# Designing a nanobody against YN1551_0030

The target is the UPF0284 protein YN1551_0030 from Saccharolobus islandicus.

Target sequence: MIKEYYGAETFILNKDFAYILVIGTTDVSLIPGLTIAGATPELTHFTPAADAEYVLLGKCKSINTIPVSPTGIPTPALLTRASLSFINPLKIVVNAGSRILPKIPYIDLQGEPGKDIRKQALSMEKVNNIMENSIKLGEELSNEYELIMIGESIPAGTTTAMATLLALGYDAMDKVSSASPDNPKELKRKVVEEALRNLPTDSLQRLAKVSDPVLLGVAGTSLGFKGKILLAGGTQMTAAAAIINEFDKNKLKDITIGTTKWIVEDKFADMLSLAKQVGVKVLASMLDLSISAYEGIRAYEKGYVKEGVGAGGSAIMALVRGVSNNTLVRKIDELYSELVGSNNLHI

Starting nanobody, numbered sequentially along the chain: QVQLVETGGGLVQPGGSLRLSCTASGFTFSDYAMNWVRQAPGKGLEWLSGISYSGGSTSYADSVKGRFTISRDNAKNTLYLQMNSLQPDDTAVYFCARESGYWRDSAFDYWGQGTQVTVSS

In silico complex, binder last:
């Protein structure tokens, strides 16, 4: 049920851990071509708050709808909540720079929402704030935990991840994933090529120009933490690992990316090439959602969404603790039924 | 490349019916959830209805529930909207849209050019 790449091992994961969800926004998500025209490009800014609220509460407070697509495809936060329900770790929400703040407790890194990477994503002041405060958070967590799992929620984060990897010298063009079964590579390529013009020579200044607050928050928390780390995400976590490697060459030996099969098997991306270049180990959840009663859940098997909010890493954590695929899917279906039933079946 | 072409609009009297079609090309239609959206004169976009990639699940905005029916024929790469009991405030340009597949974006990555529906005496 778990596939291992580049020497990754599962035995280190059967310890108590804290789940750290780093949230933020980037104005890259507002670039035209993907929104309901003229109405609500800003709706993407609500996603990190809604995902964090759903993981913690089982409902959203920052949106007035349920976190499913018009055709019933749910947020990956539903998968994360289902998996974590068998473990019940401490859950910490970390605001790295979100335009919409969640209506639950969170740690604030004193960052800012990412601006358009074609201009300048973050000020150096805010980059320094994110890095300093996330490193401190990682150090404080070391007092209580030997293992942490770090997830992310940031719309358009694969575009900023590609820009970040390229800015740090990795062969990343066209290798990042997409929530769409197709990957809109042409739009991503155009945005990233423009962002990479006139890069500064200093690595931290490059990150200020083309990254996002969540990548920095994930990297800084990892740099500060003294134990084992599961970076729970997809191709964006290869970018986080690249940032970590830039500032501490020895840190990656303690880091594993935990992802989904839909990420590692995505023929329109190349997660494993990115992980190999960066030198980071990978675990993939082989969770089979085809047995779900619900078409919205089974859509993941067609390549919708693929990853987010720690869905792969949390499934791995449940699987290593002996939770079966059937048990996970029954819980996923239960949560999905509650979510959709409250919206549609009461009348 | 990716193309969505709506047909079936026109002038209809109040209480009447129309059936819109959206023909898709340039992608594997049966892998994609599809939606109908309209824009009335001088107003913003209004989401109307969505249908899952297989056609097994459908959803409707309250404004059209009971009057409109979304369907698809994956063998013909065609999306349909059956509109019954049309009223003057249904007058709009109607678009089909391919769903990006992620709830948080509510975004449609490709749109047709739209077809005009006019409901008047």
């Amino acid at each position: 049920m778990i596939k291992e790449y580049y020497g990754a091992e599962t035995f280190i994961l059967n310890k108590d851990f804290a789940y750290i969800l780093v949230i933020g926004t980037t104005d890259v998500s507002l670039i035209p071509g993907l929104t309901i025209a003229g109405a609500t490009p800003e709706l993407t800014h609500f996603t990190p708050a809604a995902d964090a609220e759903y993981v913690l509460l089982g409902k959203c407070k920052s949106i007035n709808t349920i976190p499913v697509s018009p055709t019933g495809i749910p947020t990956p936060a539903l998968l994360t909540r289902a998996s974590l329900s068998f473990i019940n770790p401490l859950k910490i929400v970390v605001n790295a720079g979100s335009r919409i703040l969640p209506k639950i407790p969170y740690i604030d890194l004193q960052g800012e929402p990412g601006k358009d990477i074609r201009k300048q994503a973050l000020s150096m002041e805010k980059v320094n704030n994110i890095m300093e405060n996330s490193i401190k958070l990682g150090e404080e967590l070391s007092n209580e935990y030997e293992l942490i799992m770090i997830g992310e929620s940031i719309p358009a984060g694969t575009t900023t991840a590609m820009a970040t990897l390229l800015a740090l010298g990795y062969d990343a063009m066209d290798k990042v994933s997409s929530a769409s079964p197709d990957n809109p590579k042409e739009l991503k390529r155009k945005v990233v090529e423009e962002a990479l013009r006139n890069l500064p020579t200093d690595s931290l200044q490059r990150l200020a120009k083309v990254s996002d607050p969540v990548l920095l928050g994930v990297a800084g928390t990892s740099l500060g933490f003294k134990g084992k780390i599961l970076l729970a995400g997809g191709t964006q976590m290869t970018a986080a690992a690249a940032i970590i490697n830039e500032f501490d060459k020895n840190k990656l030996k303690d880091i594993t990316i935990g992802t989904t099969k839909w990420i590692v098997e995505d023929k329109f991306a190349d997660m494993l090439s990115l992980a190999k270049q960066v030198g980071v180990k990978v675990l993939a959840s082989m969770l089979d959602l085809s047995i779900s009663a619900y078409e919205g859940i089974r859509a993941y098997e067609k390549g919708y969404v693929k990853e987010g909010v720690g869905a792969g890493g949390s499934a791995i954590m449940a699987l290593v603790r002996g939770v079966s695929n059937n048990t996970l899917v029954r819980k996923i279906d239960e949560l999905y039924s509650e979510l959709v039933g409250s919206n549609n079946l009461h009348i | 490349q990716v193309q969505l072409v709506e047909t079936g609009g026109g002038l209809v009297q109040p209480g009447g019916s129309l059936r819109l079609s959206c023909t898709a090309s340039g992608f594997t239609f049966s892998d994609y959830a599809m939606n109908w959206v309209r824009q009335a004169p001088g107003k913003g976009l209004e989401w109307l209805s969505g249908i899952s990639y297989s056609g097994g699940s459908t959803s409707y905005a309250d404004s059209v529930k009971g009057r409109f029916t979304i369907s698809r024929d994956n063998a013909k790469n065609t999306l349909y909207l059956q509109m019954n009991s049309l009223q003057p405030d249904d007058t709009a340009v109607y678009f089909c849209a391919r769903e990006s597949g992620y709830w948080r974006d509510s975004a449609f990555d490709y749109w047709g050019q739209g077809t005009q529906v006019t409901v008047s005496s």

All structures and effects on binding described here come from a structure prediction model, not from laboratory measurement.

## The far end of CDR3

What does A107Y, in CDR3, do to the starting nanobody?

Prediction: The design ranks about the same, so the starting nanobody remains the template, the best design so far. Alanine only grazes target T35, whereas the larger tyrosine rests against target I36 and P70. Losses elsewhere may offset this, including the backbone hydrogen bonds from binder D31 and S57 to target Y304 and E295.

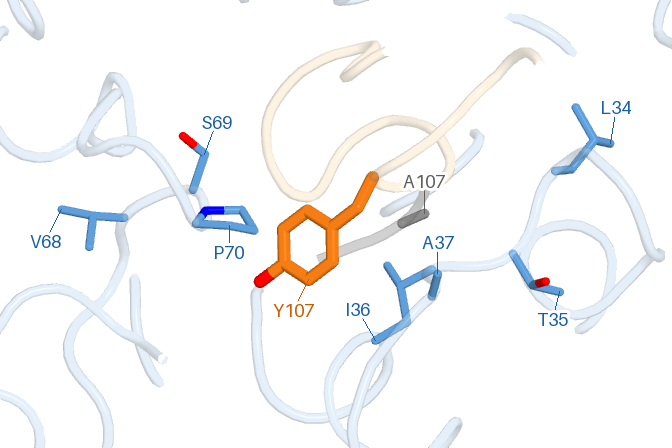
A107Y near target T35, I36 and P70, with the old side chain gray, the new one orange and target residues blue. Each close-up shows one of several predicted models, with close polar atoms joined by dashes; the text goes by what most predictions agree on, which may be fewer bonds.

What if D105E accompanies A107Y?

Prediction: The pair is computed to be neutral and is dropped. Binder D105 barely reaches target T44 and P155, while the longer glutamate hydrogen-bonds to target S178 and touches A179. Y107 lies against target S69 and P70, but the same backbone bonds from binder D31 and S57 disappear.

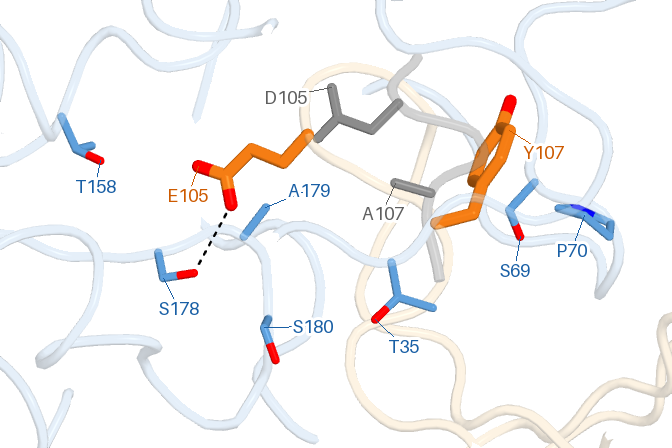
D105E and A107Y with target S69, P70, S178 and A179.

How do R104S, S106T and A107P fare together?

Prediction: Binding is expected to be unchanged, and the template stays. Shortening binder R104 gives up packing against target T47 and P155. T106, like the serine before it, only brushes the target, and P107 finds no steady partner. A new hydrogen bond from binder D109 to target S180 may compensate.

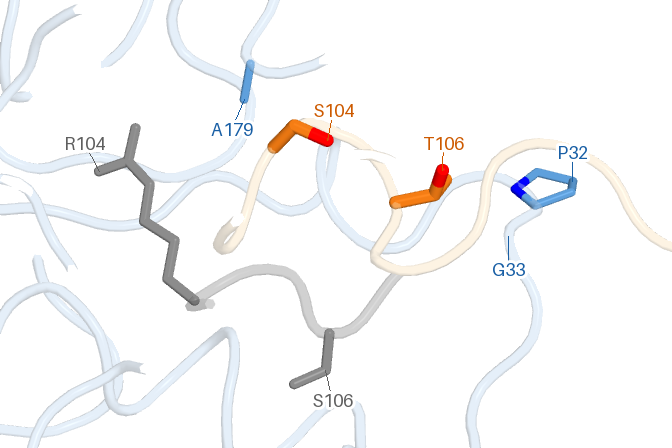
R104S and S106T near target P32, G33 and A179, with the old binder laid onto the new pose.

What about R104S with S106K and A107Y?

Prediction: This design ranks level with the template and is set aside. Binder S104 hydrogen-bonds to target T47 in place of arginine's packing, and the long lysine reaches target T40. The tyrosine makes no lasting contact, and binder S57 loses its hydrogen bonds to target E295.

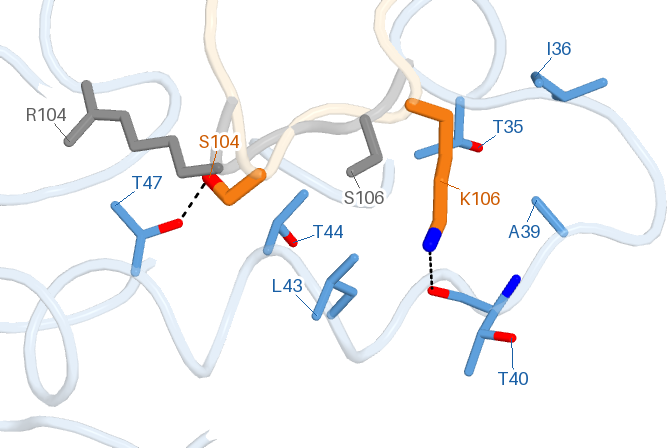
R104S and S106K beside target T40, T44 and T47.

How does the combination R104S, S106T and A107Y compare?

Prediction: The computed effect is neutral, leaving the template in place. Every new side chain finds a partner: serine bonds to target T47, threonine meets target P70, and tyrosine lies against target L34 and T35. Binder S52 and S57 lose contacts with target E295, so the design may simply trade one patch for another.

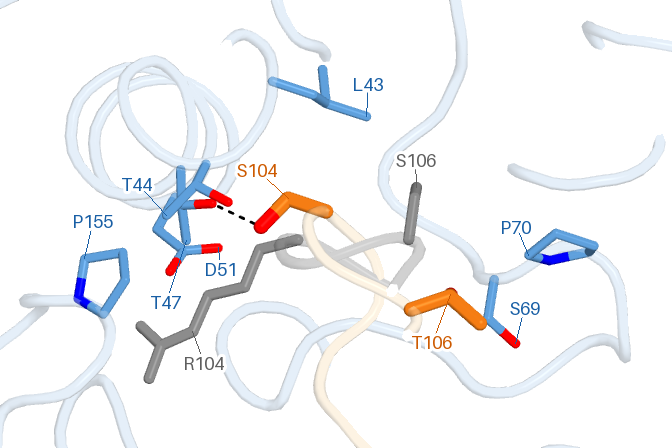
R104S and S106T with target T47, P70 and P155.

## CDR1 and CDR2

What follows from A33M in CDR1 together with G56K in CDR2?

Prediction: The pair is predicted to stabilize the complex, and both substitutions enter the template. Binder A33 touches target T71 and bonds through its backbone to target Y304. Methionine keeps both interactions and extends its flexible, nonpolar side chain to target I73 and Y304. Binder position 56 barely reaches target E295 as either glycine or lysine. The added packing is the likelier cause, although neither substitution is tested alone.

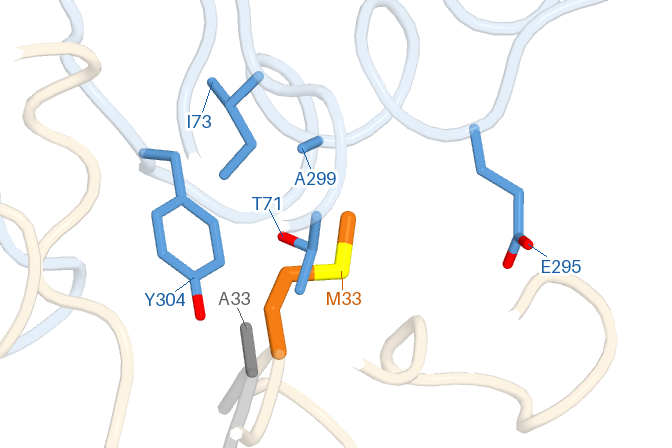
A33M among target T71, I73 and Y304.

What does S52T do in CDR2?

Prediction: This design is expected to be a stronger binder and becomes the template. Serine and threonine both hydrogen-bond to target E295 and rest against it, and binder S57 loses its bonds to that glutamate. The contacts therefore do not explain the gain. Threonine's branched side chain may steady the loop while preserving the hydroxyl.

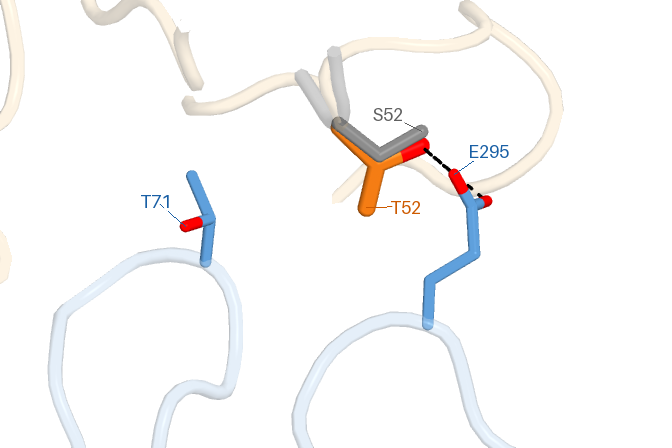
S52T beside target T71 and E295.

## The middle of CDR3

What happens when Y102F removes a hydroxyl from CDR3?

Prediction: The ranking hardly moves, so tyrosine stays. In the current template, binder Y102 only skims target A179. Phenylalanine settles against that small nonpolar residue, but the whole pose also shifts, making the local contact hard to judge.

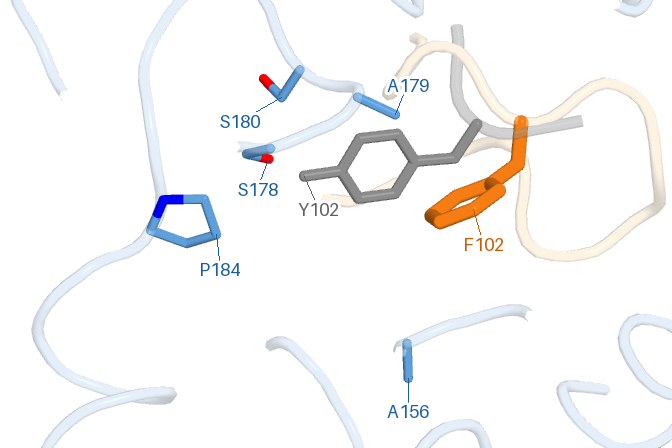
Y102F near target S178, A179 and S180.

How does the larger ring of Y102W fare?

Prediction: It is computed to be neither favorable nor unfavorable and is not kept. Tryptophan reaches target T44 and P155 in place of tyrosine's glancing contact with target A179. Extra aromatic surface here seems to offer no net advantage.

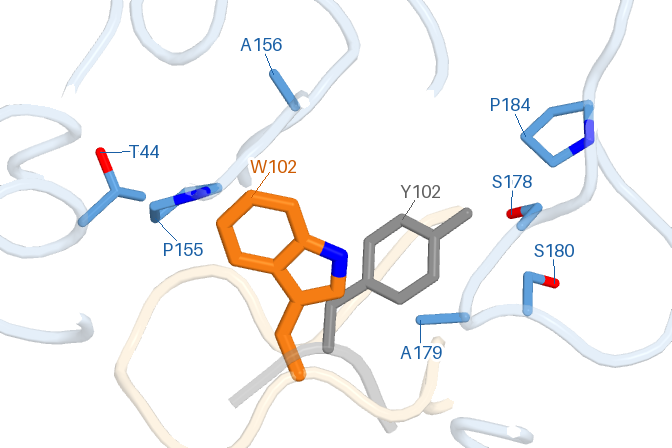
Y102W with target T44, P155 and A179.

What if S30D, in CDR1, joins Y102W?

Prediction: Expected binding is much the same, and the template is retained. Aspartate could in principle pair with the positive charge of target K302, but like serine it barely makes contact. The tryptophan lies against target T44, T47 and P155 in a shifted pose.

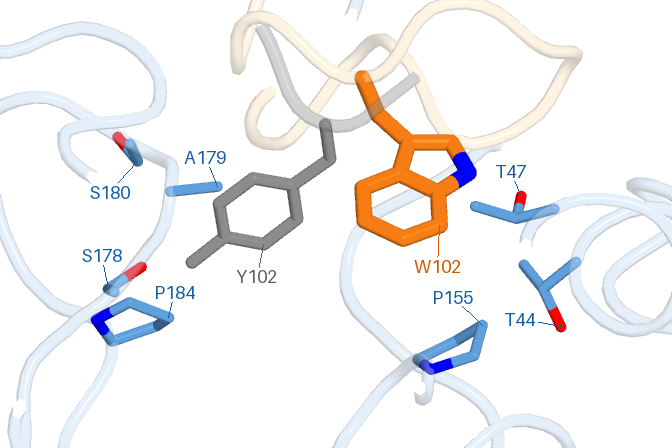
Y102W beside target T44, T47 and P155.

What is the effect of D105T, which removes a negative charge?

Prediction: The complex is predicted to be about as stable as before, so aspartate remains. In this template, binder D105 hydrogen-bonds to the backbone of target A156. Threonine exchanges that bond for packing against I347 at the target's C-terminus, apparently an even trade.

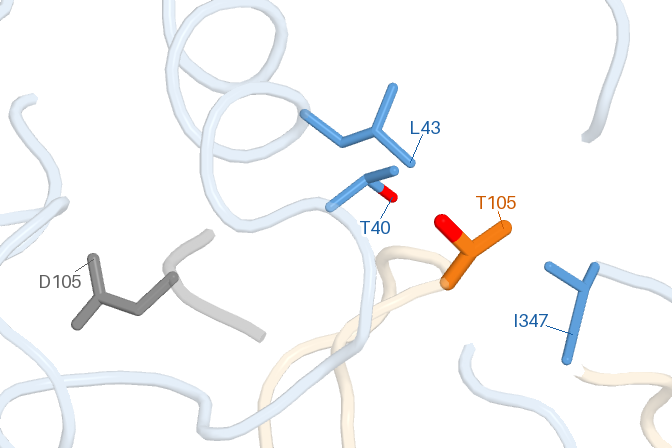
D105T near target T40, L43 and I347, with the old binder laid onto the new pose.

## Around target S180 and P70

How do the CDR3 substitutions S100G and A107L perform together?

Prediction: The design ranks better and becomes the template. Binder S100 only brushes target A179, S180, P181 and Y304, whereas glycine forms backbone hydrogen bonds with target S180, including a main-chain pairing. Losing the side chain plausibly lets the loop approach more closely. At binder position 107, alanine's contact with target I36 gives way to leucine's with target P70. Tyrosine also reached that proline in earlier designs without a gain, so touching it may not suffice. Neither substitution can be credited alone.

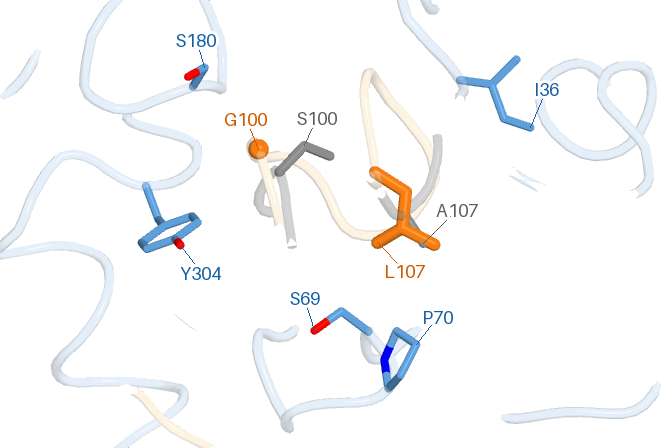
S100G and A107L with target I36, P70 and S180.

What does G101I do at the neighboring CDR3 position?

Prediction: Its computed effect is neutral, and glycine is kept. Where glycine makes only faint contact, isoleucine nestles against target I73, A179, Y304 and V305. However, binder E99 loses its backbone bond to target Y304, and binder W103 leaves target A50. The added bulk may cost as much as it contributes.

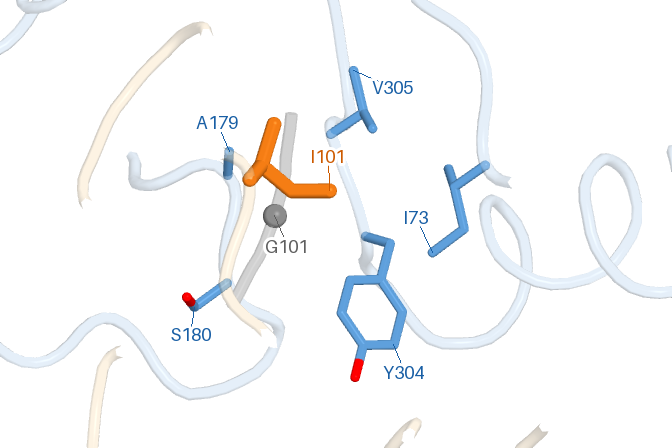
G101I among target I73, A179, Y304 and V305.

How does S59Y, in CDR2, compare with the template?

Prediction: It ranks about equally and is not adopted. Serine hydrogen-bonds to the backbone of target P70, while tyrosine instead leans on target T71 and L345. Ring packing appears to replace the polar contact without surpassing it.

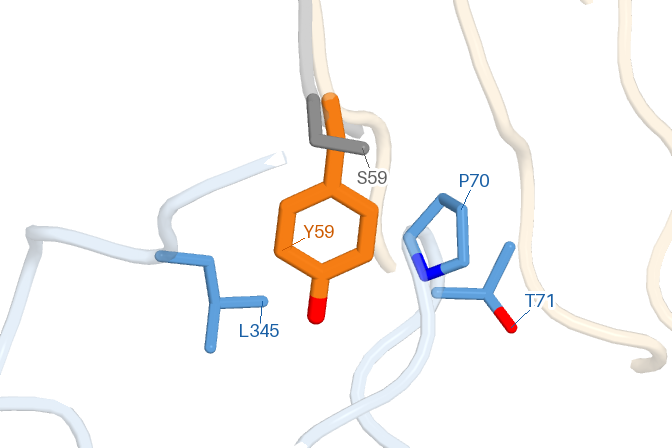
S59Y beside target P70, T71 and L345.

## The whole interface

The best design carries A33M, S52T, G56K, S100G and A107L. It ranks far better than the starting nanobody, and its interface is predicted with moderate confidence.

Final sequence: QVQLVETGGGLVQPGGSLRLSCTASGFTFSDYMMNWVRQAPGKGLEWLSGITYSGKSTSYADSVKGRFTISRDNAKNTLYLQMNSLQPDDTAVYFCAREGGYWRDSLFDYWGQGTQVTVSS

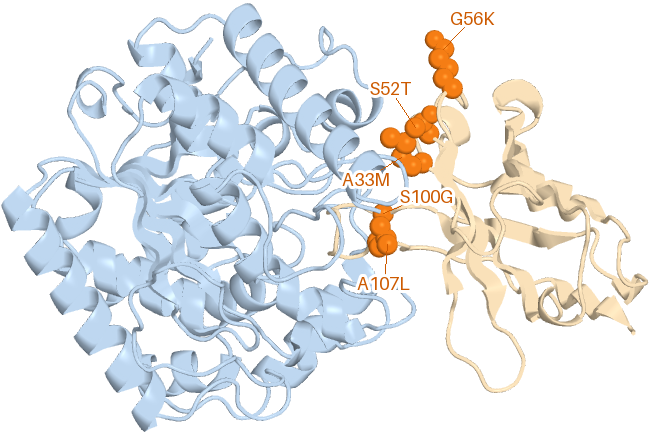
The final complex, with the target pale blue, the binder pale orange and side chains that differ from the start as orange spheres.

The predictions favor a binder that combines nonpolar packing with well-placed polar groups. In CDR3, W103 lies against target T47, A50, I63, P67, S69 and T75, while binder Y102 hydrogen-bonds to target D51 and T75, and binder E99 to target S69 and T71. Salt bridges join binder D31 to target K302 and binder R98 to target D182. Of these binder residues, only Y102 is varied, so the importance of the others is inferred from their contacts.

The favored design places small hydroxyl side chains at binder positions 52 and 54 beside target E295, with threonine preferred to serine at 52. It has a long nonpolar side chain at 33 against target T71, I73 and Y304, introduced together with lysine at 56. It also pairs glycine at 100, whose backbone bonds to target S180, with leucine at 107 against target P70.

What to avoid is adding bulk merely to gain contacts. Larger side chains at binder positions 59, 101 and 102, and tyrosine at 107, bring no predicted benefit, and their new packing often comes with the loss of existing hydrogen bonds.